Engineer: The target is human aspartate dehydrogenase domain-containing protein (ASPDH): MADRGPWRVGVVGYGRLGQSLVSRLLAQGPELGLELVFVWNRDPGRMAGSVPPSLQLQNLAALGERRPDLVVEVAHPKIIHESGAQILRHANLLVGSPSALSDQTTERQLLEASQHWDHAVFVARGALWGAEDIRRLDAAGGLRSLRVTMATHPDGFRLEGPLAAAHSPGPCTVLYEGPVRGLCPFAPRNSNTMAAAALAAPSLGFDGVIGVLVADTSLTDMHVVDVELSGPRGPTGRSFAVHTRRENPAEPGAVTGSATVTAFWQSLLACCQLPSRPGIHLC

The starting binder is a nanobody: QVQLQESGGGLVQPGSSLRLSCAASGFTFSNQVMNWVRQAPGKGPEWVSNINSGGDMTSYKTSVKGRFSISRDNPSKTLYLQMNSLRPEDSAVYYCATENEPWAFDSRGQGTQVTVSS

Folding the sequences together gives this model.
């Protein structure tokens, strides 16, 4: 990556995270060997007045005309379901909504497109602290359990299906506890850290990693992520174990905490340092 | 087609043990993550435990960890749930399932009733 010319970067999504990335790409990108070549948003009016017209892409299907090297998705899992394989025809893809990969059809389509067009699927780790350590432990055969608990104020949830009707009768309520795959369709915007954990630990995957979603009314300005893991039981019955707790300041009602924006920028920069190989790679 | 037959439930006192079984057919059992799910009257389904295809990775709902033990026997295509120190809150119909979605009932058996009361 260090020996390559400038990377041509497209951004899909112009919400809070998209706006931050576009601002950083315009201000710092050229110095880092990055060139913003398009921005697309489902509502193009959001880009008016803030994105130069020459960079505004009106039709996502036309992205190949901009000759991107990397397309960064910071919109919604639906974009990955609908357009991920088509993006991979033209460019490497950084997935900001990894909960989309809980859908086995989507995962298969992305892997097939990645292999066919020789483009990488990169996945942002989001708020997942210790992702590389988890990946290394899993690859060494040393991971036997992984549990991710995400807690936030109920106003920070964007829940669907049976979870949308969930009641929070007390100040702290467990809304879901079970395999991450069962959560992602109903918490597509609130399960990305759990999805990143499932991808960091393919020996467990979406079926083996356990997600816990907690509504906590005391967390008016904070998102909390607890990650608990253990290795194989030794002869004495004891196991290697790690517990991390990440407290991430967040505006009231926000889906994305402020520290996650900076972490996503670092994931984007890391993608430029990784080999452009087929497959799904956490960064 | 997938066929799952749960058995081993019953009426027991608090503190008792039960062992549930699930006989599977119509699919390659040794390739599937298997789950136990339970549903009490008037409540939604609740995931209890799962086990990977090889049997060496297990997970439990917090309220049953340390009391329940999931296992499988791939040659006989049988899934087990050993339930110790049973509590009234464990009373439910228990189902085995191949899917990881507790709300997806189309691929489960008829269930086995567990009732814990004095």
């Amino acid at each position: 990556m260090a020996d390559r010319g400038p990377w041509r970067v497209g951004v899909v999504g112009y919400g809070r995270l998209g706006q931050s990335l576009v601002s950083r790409l315009l201000a710092q990108g050229p110095e880092l060997g990055l060139e913003l070549v398009f921005v697309w948003n489902r509502d193009p009016g959001r880009m008016a007045g803030s994105v130069p017209p020459s960079l505004q892409l009106q039709n996502l299907a036309a992205l190949g005309e901009r000759r991107p090297d990397l397309v960064v998705e910071v919109a919604h899992p639906k974009i990955i379901h609908e357009s991920g394989a088509q993006i991979l025809r033209h460019a490497n893809l950084l997935v900001g909504s990894p909960s989309a990969l809980s859908d086995q059809t989507t995962e298969r389509q992305l892997l097939e497109a990645s292999q066919h067009w020789d483009h990488a699927v990169f996945v942002a780790r989001g708020a997942l602290w210790g992702a590389e350590d988890i990946r290394r432990l899993d690859a060494a055969g040393g991971l036997r359990s992984l549990r991710v608990t995400m807690a936030t104020h109920p106003d920070g949830f964007r829940l669907e299906g049976p979870l949308a009707a969930a009641h929070s009768p007390g100040p702290c309520t467990v809304l879901y506890e079970g395999p991450v795959r069962g959560l992602c369709p109903f918490a597509p915007r609130n399960s990305n850290t759990m999805a990143a954990a499932a991808l960091a630990a393919p020996s467990l995957g979406f079926d083996g990693v356990i997600g816990v979603l907690v509504a906590d009314t005391s967390l008016t300005d904070m998102h909390v992520v607890d990650v608990e893991l253990s290795g194989p039981r030794g002869p004495t019955g004891r196991s290697f174990a790690v517990h991390t707790r990440r407290e991430n300041p967040a505006e009231p009602g926000a889906v994305t905490g402020s520290a996650t924006v900076t972490a996503f920028w670092q994931s984007l920069l890391a993608c430029c340092q990784l080999p452009s190989r087929p497959g799904i790679h956490l960064c | 087609q997938v066929q799952l037959q749960e058995s081993g439930g019953g009426l027991v006192q608090p503190g008792s043990s039960l062992r549930l079984s699930c006989a599977a057919s119509g699919f390659t059992f040794s390739n599937q993550v298997m789950n136990w799910v339970r549903q009490a009257p008037g409540k939604g389904p609740e995931w209890v435990s799962n086990i990977n295809s090889g049997g060496d990775m297990t997970s439990y709902k917090t309220s049953v960890k340390g009391r329940f033990s999931i296992s499988r026997d791939n040659p006989s295509k049988t899934l087990y749930l050993q339930m110790n120190s049973l509590r009234p809150e464990d009373s439910a119909v228990y189902y085995c399932a191949t899917e990881n979605e507790p709300w997806a009932f189309d691929s489960r058996g008829q269930g086995t009733q567990v009732t814990v009361s004095s």

Where do they meet?

Analyst: On a patch of target strands, loops and helices. With each chain numbered sequentially, binder Trp47 lies against target Gly178, Pro179 and Ile210, and binder Trp103 against target Pro162, Leu163, Tyr176 and Phe186. CDR1 and CDR2 meet target Asp207, while binder framework residues 60 to 62 make polar contacts with target Arg147 and Glu177. All structures and binding changes here are computed, not measured.

Engineer: The first round is S59V in CDR2, where serine touches target Ile210. Can it be regarded as beneficial?

Analyst: No, it is predicted to be highly detrimental. The binder finds no reliable pose, perhaps because a branched, nonpolar side chain fits poorly here.

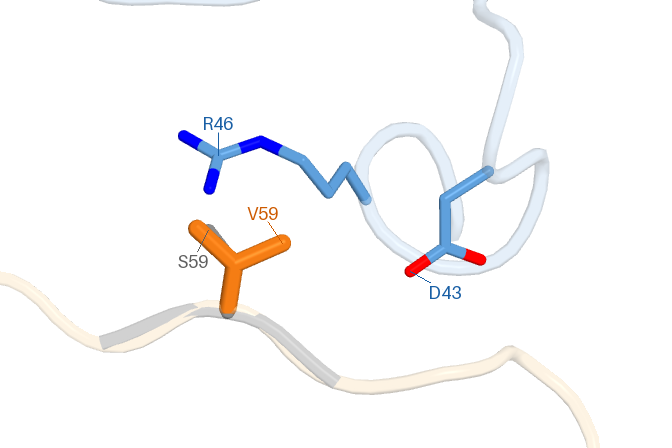
S59V near target Asp43 and Arg46, with the old binder overlaid on the new pose, the old side chain gray, the new one orange and target residues blue. Dashes in these pictures mark polar contacts in a single prediction; some don't hold up in repeat predictions, and the text doesn't count them.

Engineer: Evaluate S59K, replacing that same serine: better binder, worse or equivalent?

Analyst: A far worse binder, as modelled. Its placement is again uncertain, and lysine may be too long or too charged to sit beside target Ile210.

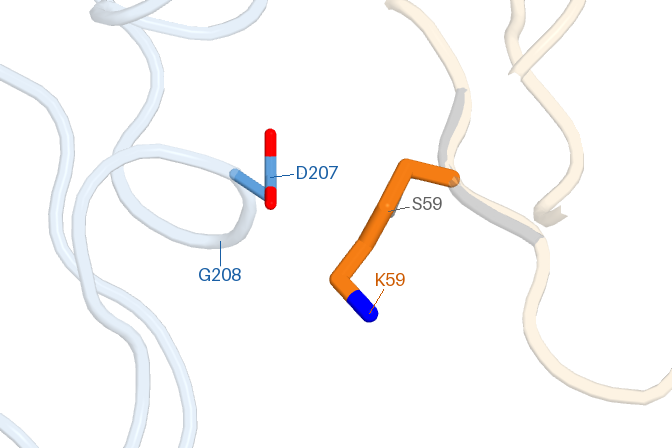
S59K, overlaid on the new pose, with target Asp207 and Gly208.

Engineer: Is S59N, an amide at that Ile210 contact, an upgrade?

Analyst: Yes, a large predicted upgrade, and it becomes the current lead. Asn59 still rests on target Ile210. A compact polar group may suit the spot, though that contact alone doesn't explain the gain.

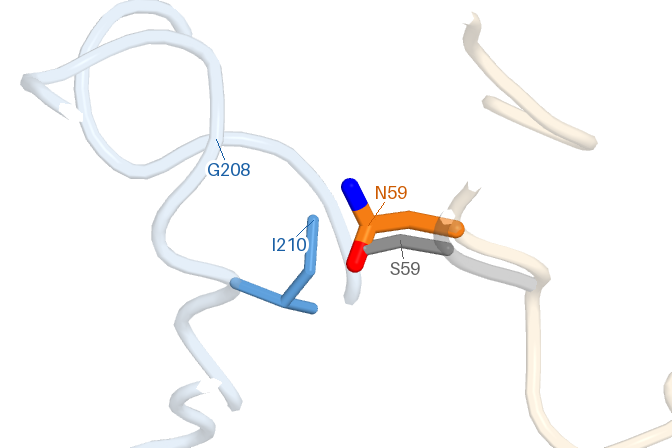
S59N with target Gly208 and Ile210.

Engineer: In CDR1, Val33 leans on target Asp207. Will V33N let the binder engage more strongly?

Analyst: No, less strongly, by prediction. Asn33 hydrogen-bonds to Asp207, and binder Glu101 and Pro102 reach target Phe186 and Tyr176, respectively. The new bond probably fails to repay the cost of stripping water from polar groups.

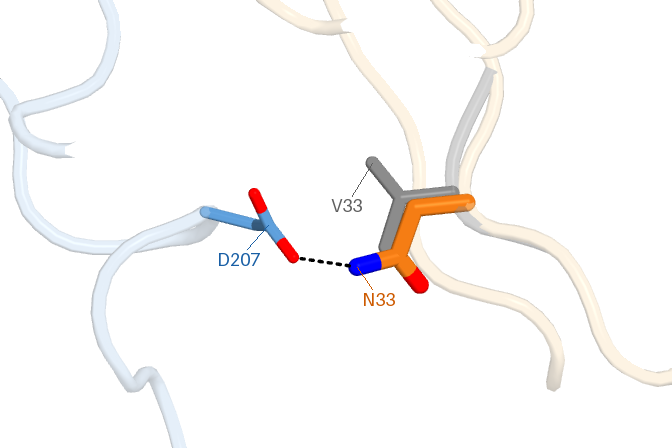
V33N with target Asp207.

Engineer: What does V33H, at the same Asp207 contact, do to the interaction?

Analyst: Nothing notable; the modelled interaction holds, and valine stays. His33 also lies against Asp207, and binder Pro102 picks up target Tyr176. The ring seems simply to stand in for valine's packing.

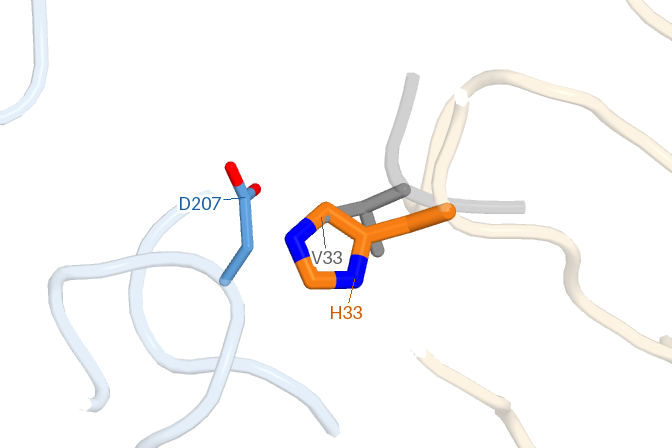
V33H with target Asp207.

Engineer: Before I order V33W, which replaces that valine with a bulky indole, does it hurt binding?

Analyst: No, it is predicted to help greatly, and it joins S59N in the current lead. Trp33 covers both Asp207 and Gly208 of the target. Its broad face likely buries more of this loop than valine, asparagine or histidine can.

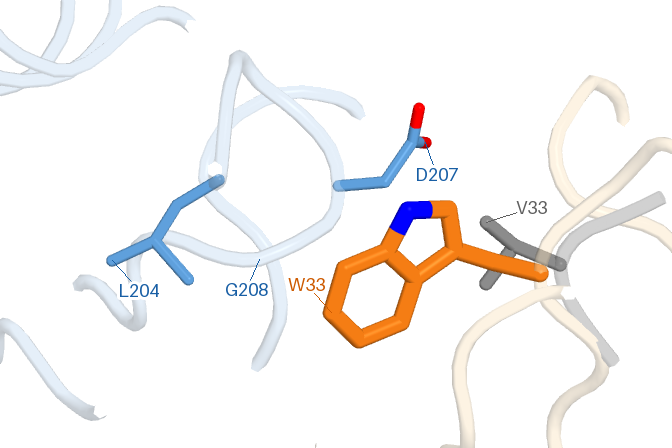
V33W with target Leu204, Asp207 and Gly208.

Engineer: Binder Asn59 now touches target Ile210 and hydrogen-bonds to the backbone of target Gly208. Can N59W be considered beneficial?

Analyst: No, the computed effect is severely detrimental. No dependable pose emerges. Tryptophan probably crowds the position and cannot reproduce the amide's backbone bond.

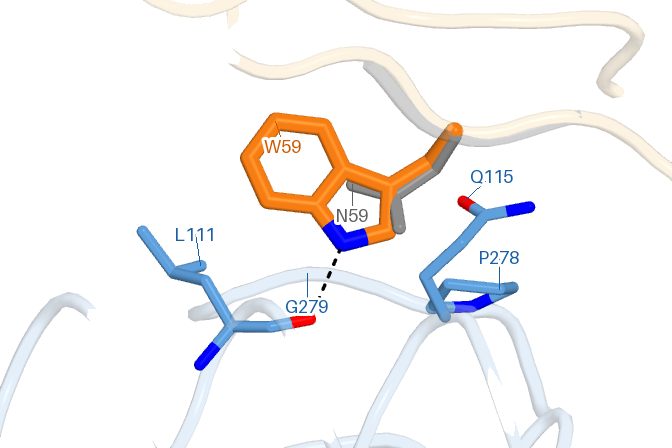
N59W, overlaid on the new pose, with target Leu111, Gln115, Pro278 and Gly279.

Engineer: In CDR3, Asn100 grazes target Gln104, and Phe105 rests on target Phe186. Evaluate N100S with F105W: better, worse or equivalent?

Analyst: Equivalent in the prediction, so neither is kept. Ser100 touches target Pro179 and hydrogen-bonds to the backbone of target Gly182, which binder Glu101 also meets. Trp105 has no lasting target contact. Gains and losses may cancel, but the substitutions cannot be judged separately.

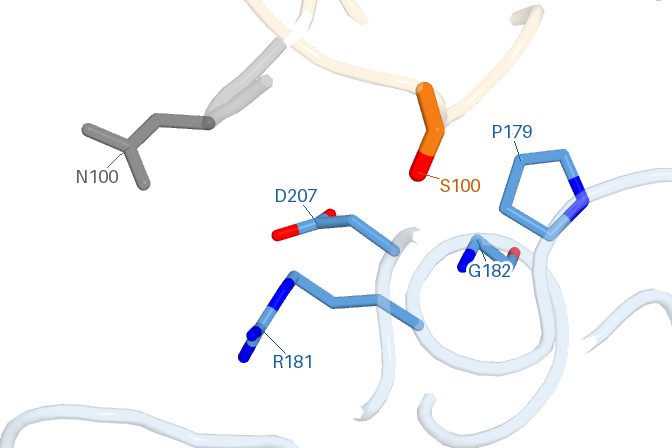
N100S, overlaid on the new pose, with target Pro179, Arg181, Gly182 and Asp207.

Engineer: Asn50 in CDR2 hydrogen-bonds to the backbone of target Asp207, while binder Asn100 skims target Gln104. Is N50H with N100Y an upgrade?

Analyst: No, it's a predicted sideways move, and the current lead stands. His50 keeps the backbone bond and adds target Gly208 and Ile210, while Tyr100 meets target Tyr176. Elsewhere, binder Trp33 reaches target Leu204, binder Asp56 forms a salt bridge with target Arg144, and binder Asn59 hydrogen-bonds to target Ser145. Why these additions bring no benefit is unclear.

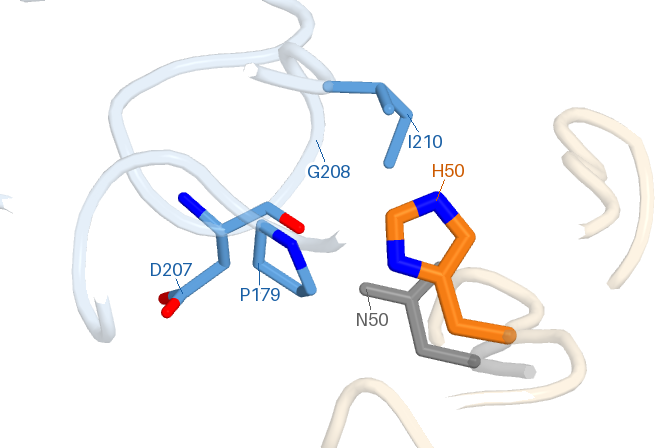
N50H with target Pro179, Asp207, Gly208 and Ile210.

Engineer: N59L replaces the amide against target Gly208 and Ile210 with a hydrocarbon. Will the binder engage more strongly?

Analyst: No, it is expected to engage far less strongly, and it has no convincing pose. Leucine is close to asparagine in size, which suggests that polarity matters here as well as fit.

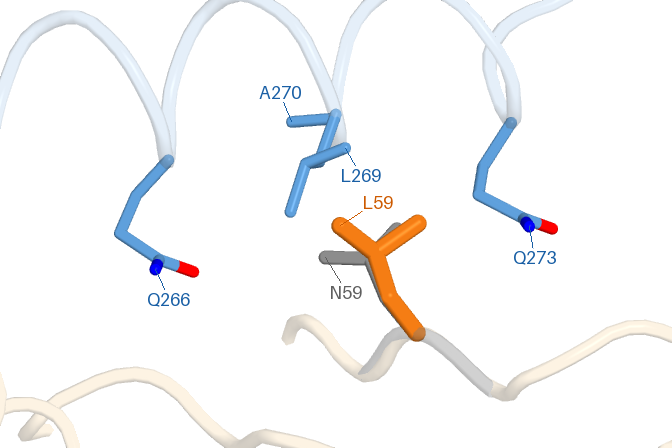
N59L, overlaid on the new pose, with target Gln266, Leu269, Ala270 and Gln273.

Engineer: Binder Asn100 only brushes target Gln104, and its neighbour Glu101 holds no stable target contact. What do N100G and E101S do together?

Analyst: They tighten the modelled interaction, and both enter the current lead. Gly100 just reaches target Pro179, while Ser101 settles against target Gly182. Smaller residues may let CDR3 approach the helix carrying Gly182, though neither substitution can take the credit alone. Binder Trp33 also gains target Leu204.

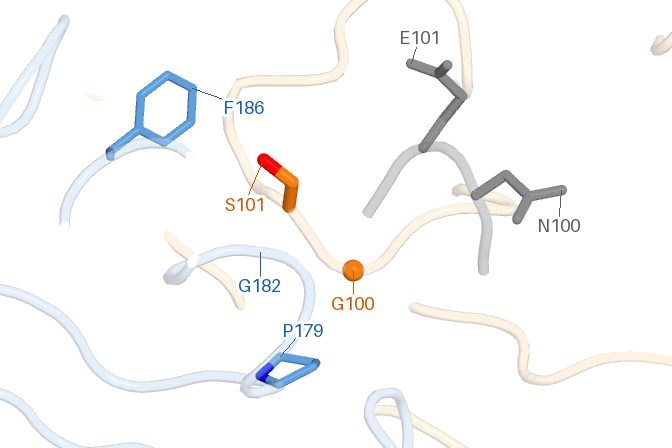
N100G and E101S, overlaid on the new pose, with target Pro179, Gly182 and Phe186.

Engineer: Before S101L goes on the order sheet, does replacing that serine on target Gly182 hurt binding?

Analyst: No, it's predicted to be essentially neutral, so serine stays. Leu101 keeps Gly182 and adds target Phe186. There seems to be room for a larger side chain at 101, but little reward for it.

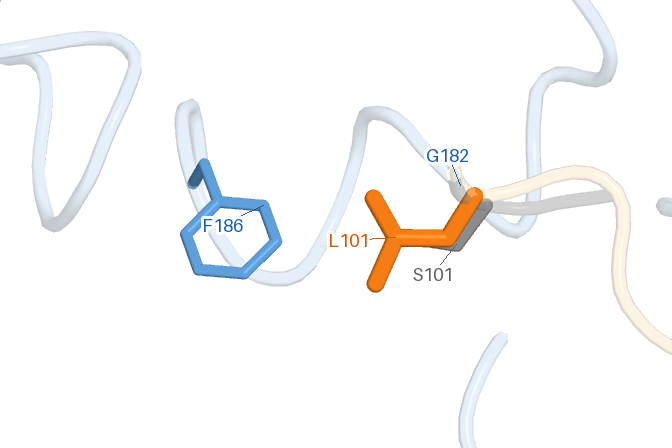
S101L with target Gly182 and Phe186.

Engineer: N50K puts a positive charge where asparagine bonds to the backbone of target Asp207. Can that be regarded as beneficial?

Analyst: No, it is strongly detrimental in the prediction. Lys50 lies against target Asp207 and Gly208, with neither the backbone bond nor a salt bridge. Binder Trp33 loses target Leu204, and binder Asn59 and Tyr60 lose their hydrogen bonds to target Gly208 and Arg147, respectively. The long, charged chain probably pushes its neighbours out of position.

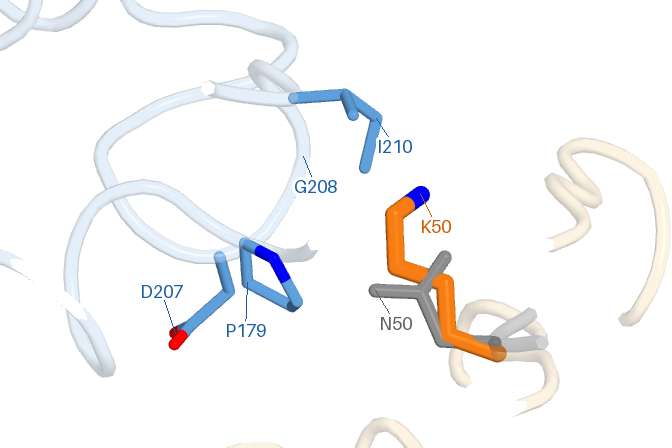
N50K with target Pro179, Asp207, Gly208 and Ile210.

Engineer: Evaluate N59M, a flexible side chain in place of the amide at target Gly208 and Ile210: better, worse or equivalent?

Analyst: A far worse binder by prediction, with no trustworthy placement. Flexibility apparently cannot make up for losing a short side chain able to donate a hydrogen bond.

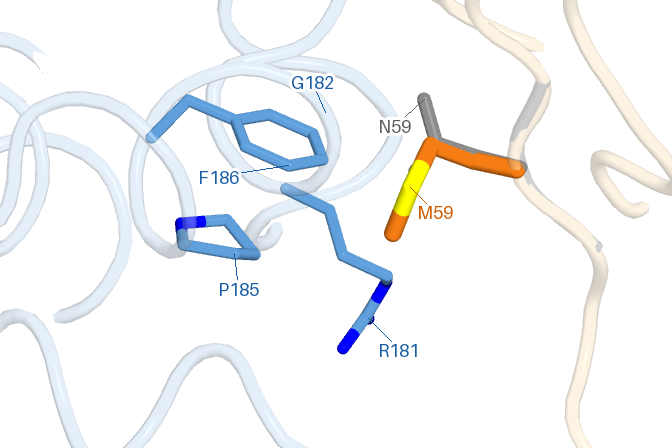
N59M, overlaid on the new pose, with target Arg181, Gly182, Pro185 and Phe186.

Engineer: Which design ranks best overall?

Analyst: The one carrying V33W, S59N, N100G and E101S, predicted to bind far better than the start: QVQLQESGGGLVQPGSSLRLSCAASGFTFSNQWMNWVRQAPGKGPEWVSNINSGGDMTNYKTSVKGRFSISRDNPSKTLYLQMNSLRPEDSAVYYCATEGSPWAFDSRGQGTQVTVSS

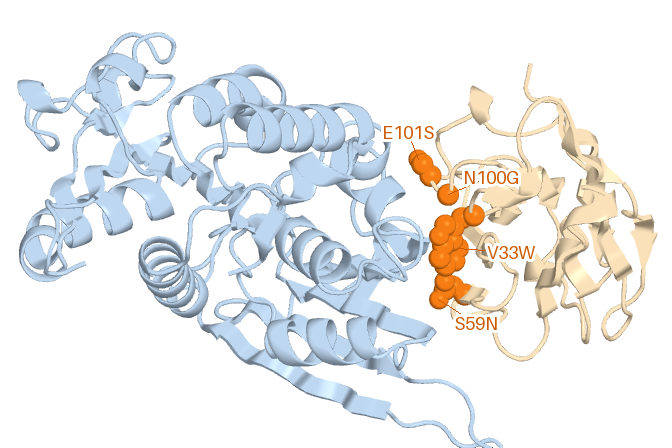
The whole final complex, with the target pale blue, the binder pale orange and the side chains that differ from the start as orange spheres.

Engineer: What does this target want from a binder?

Analyst: The predictions favor broad packing and backbone hydrogen bonds at the target's Leu204, Asp207 and Gly208. Binder position 33 does best with tryptophan spread across those residues. Position 59 favors asparagine, bonded to the Gly208 backbone beside target Ile210. Position 50 favors a side chain that bonds to the Asp207 backbone, as asparagine does; histidine also serves, though it appears only alongside N100Y.

In CDR3, the predictions favor glycine at 100 paired with serine or leucine at 101. The rest of the modelled interface includes aromatic packing by binder Trp47 and Trp103, the binder Tyr60 backbone on target Arg147, and binder Lys61 and Thr62 on target Glu177, although no round varies these.

They disfavor nonpolar, bulky or long side chains at 59, asparagine at 33, and lysine at 50 despite the nearby aspartate. Extra contacts alone are a poor guide, since several variants add them with no predicted gain in binding.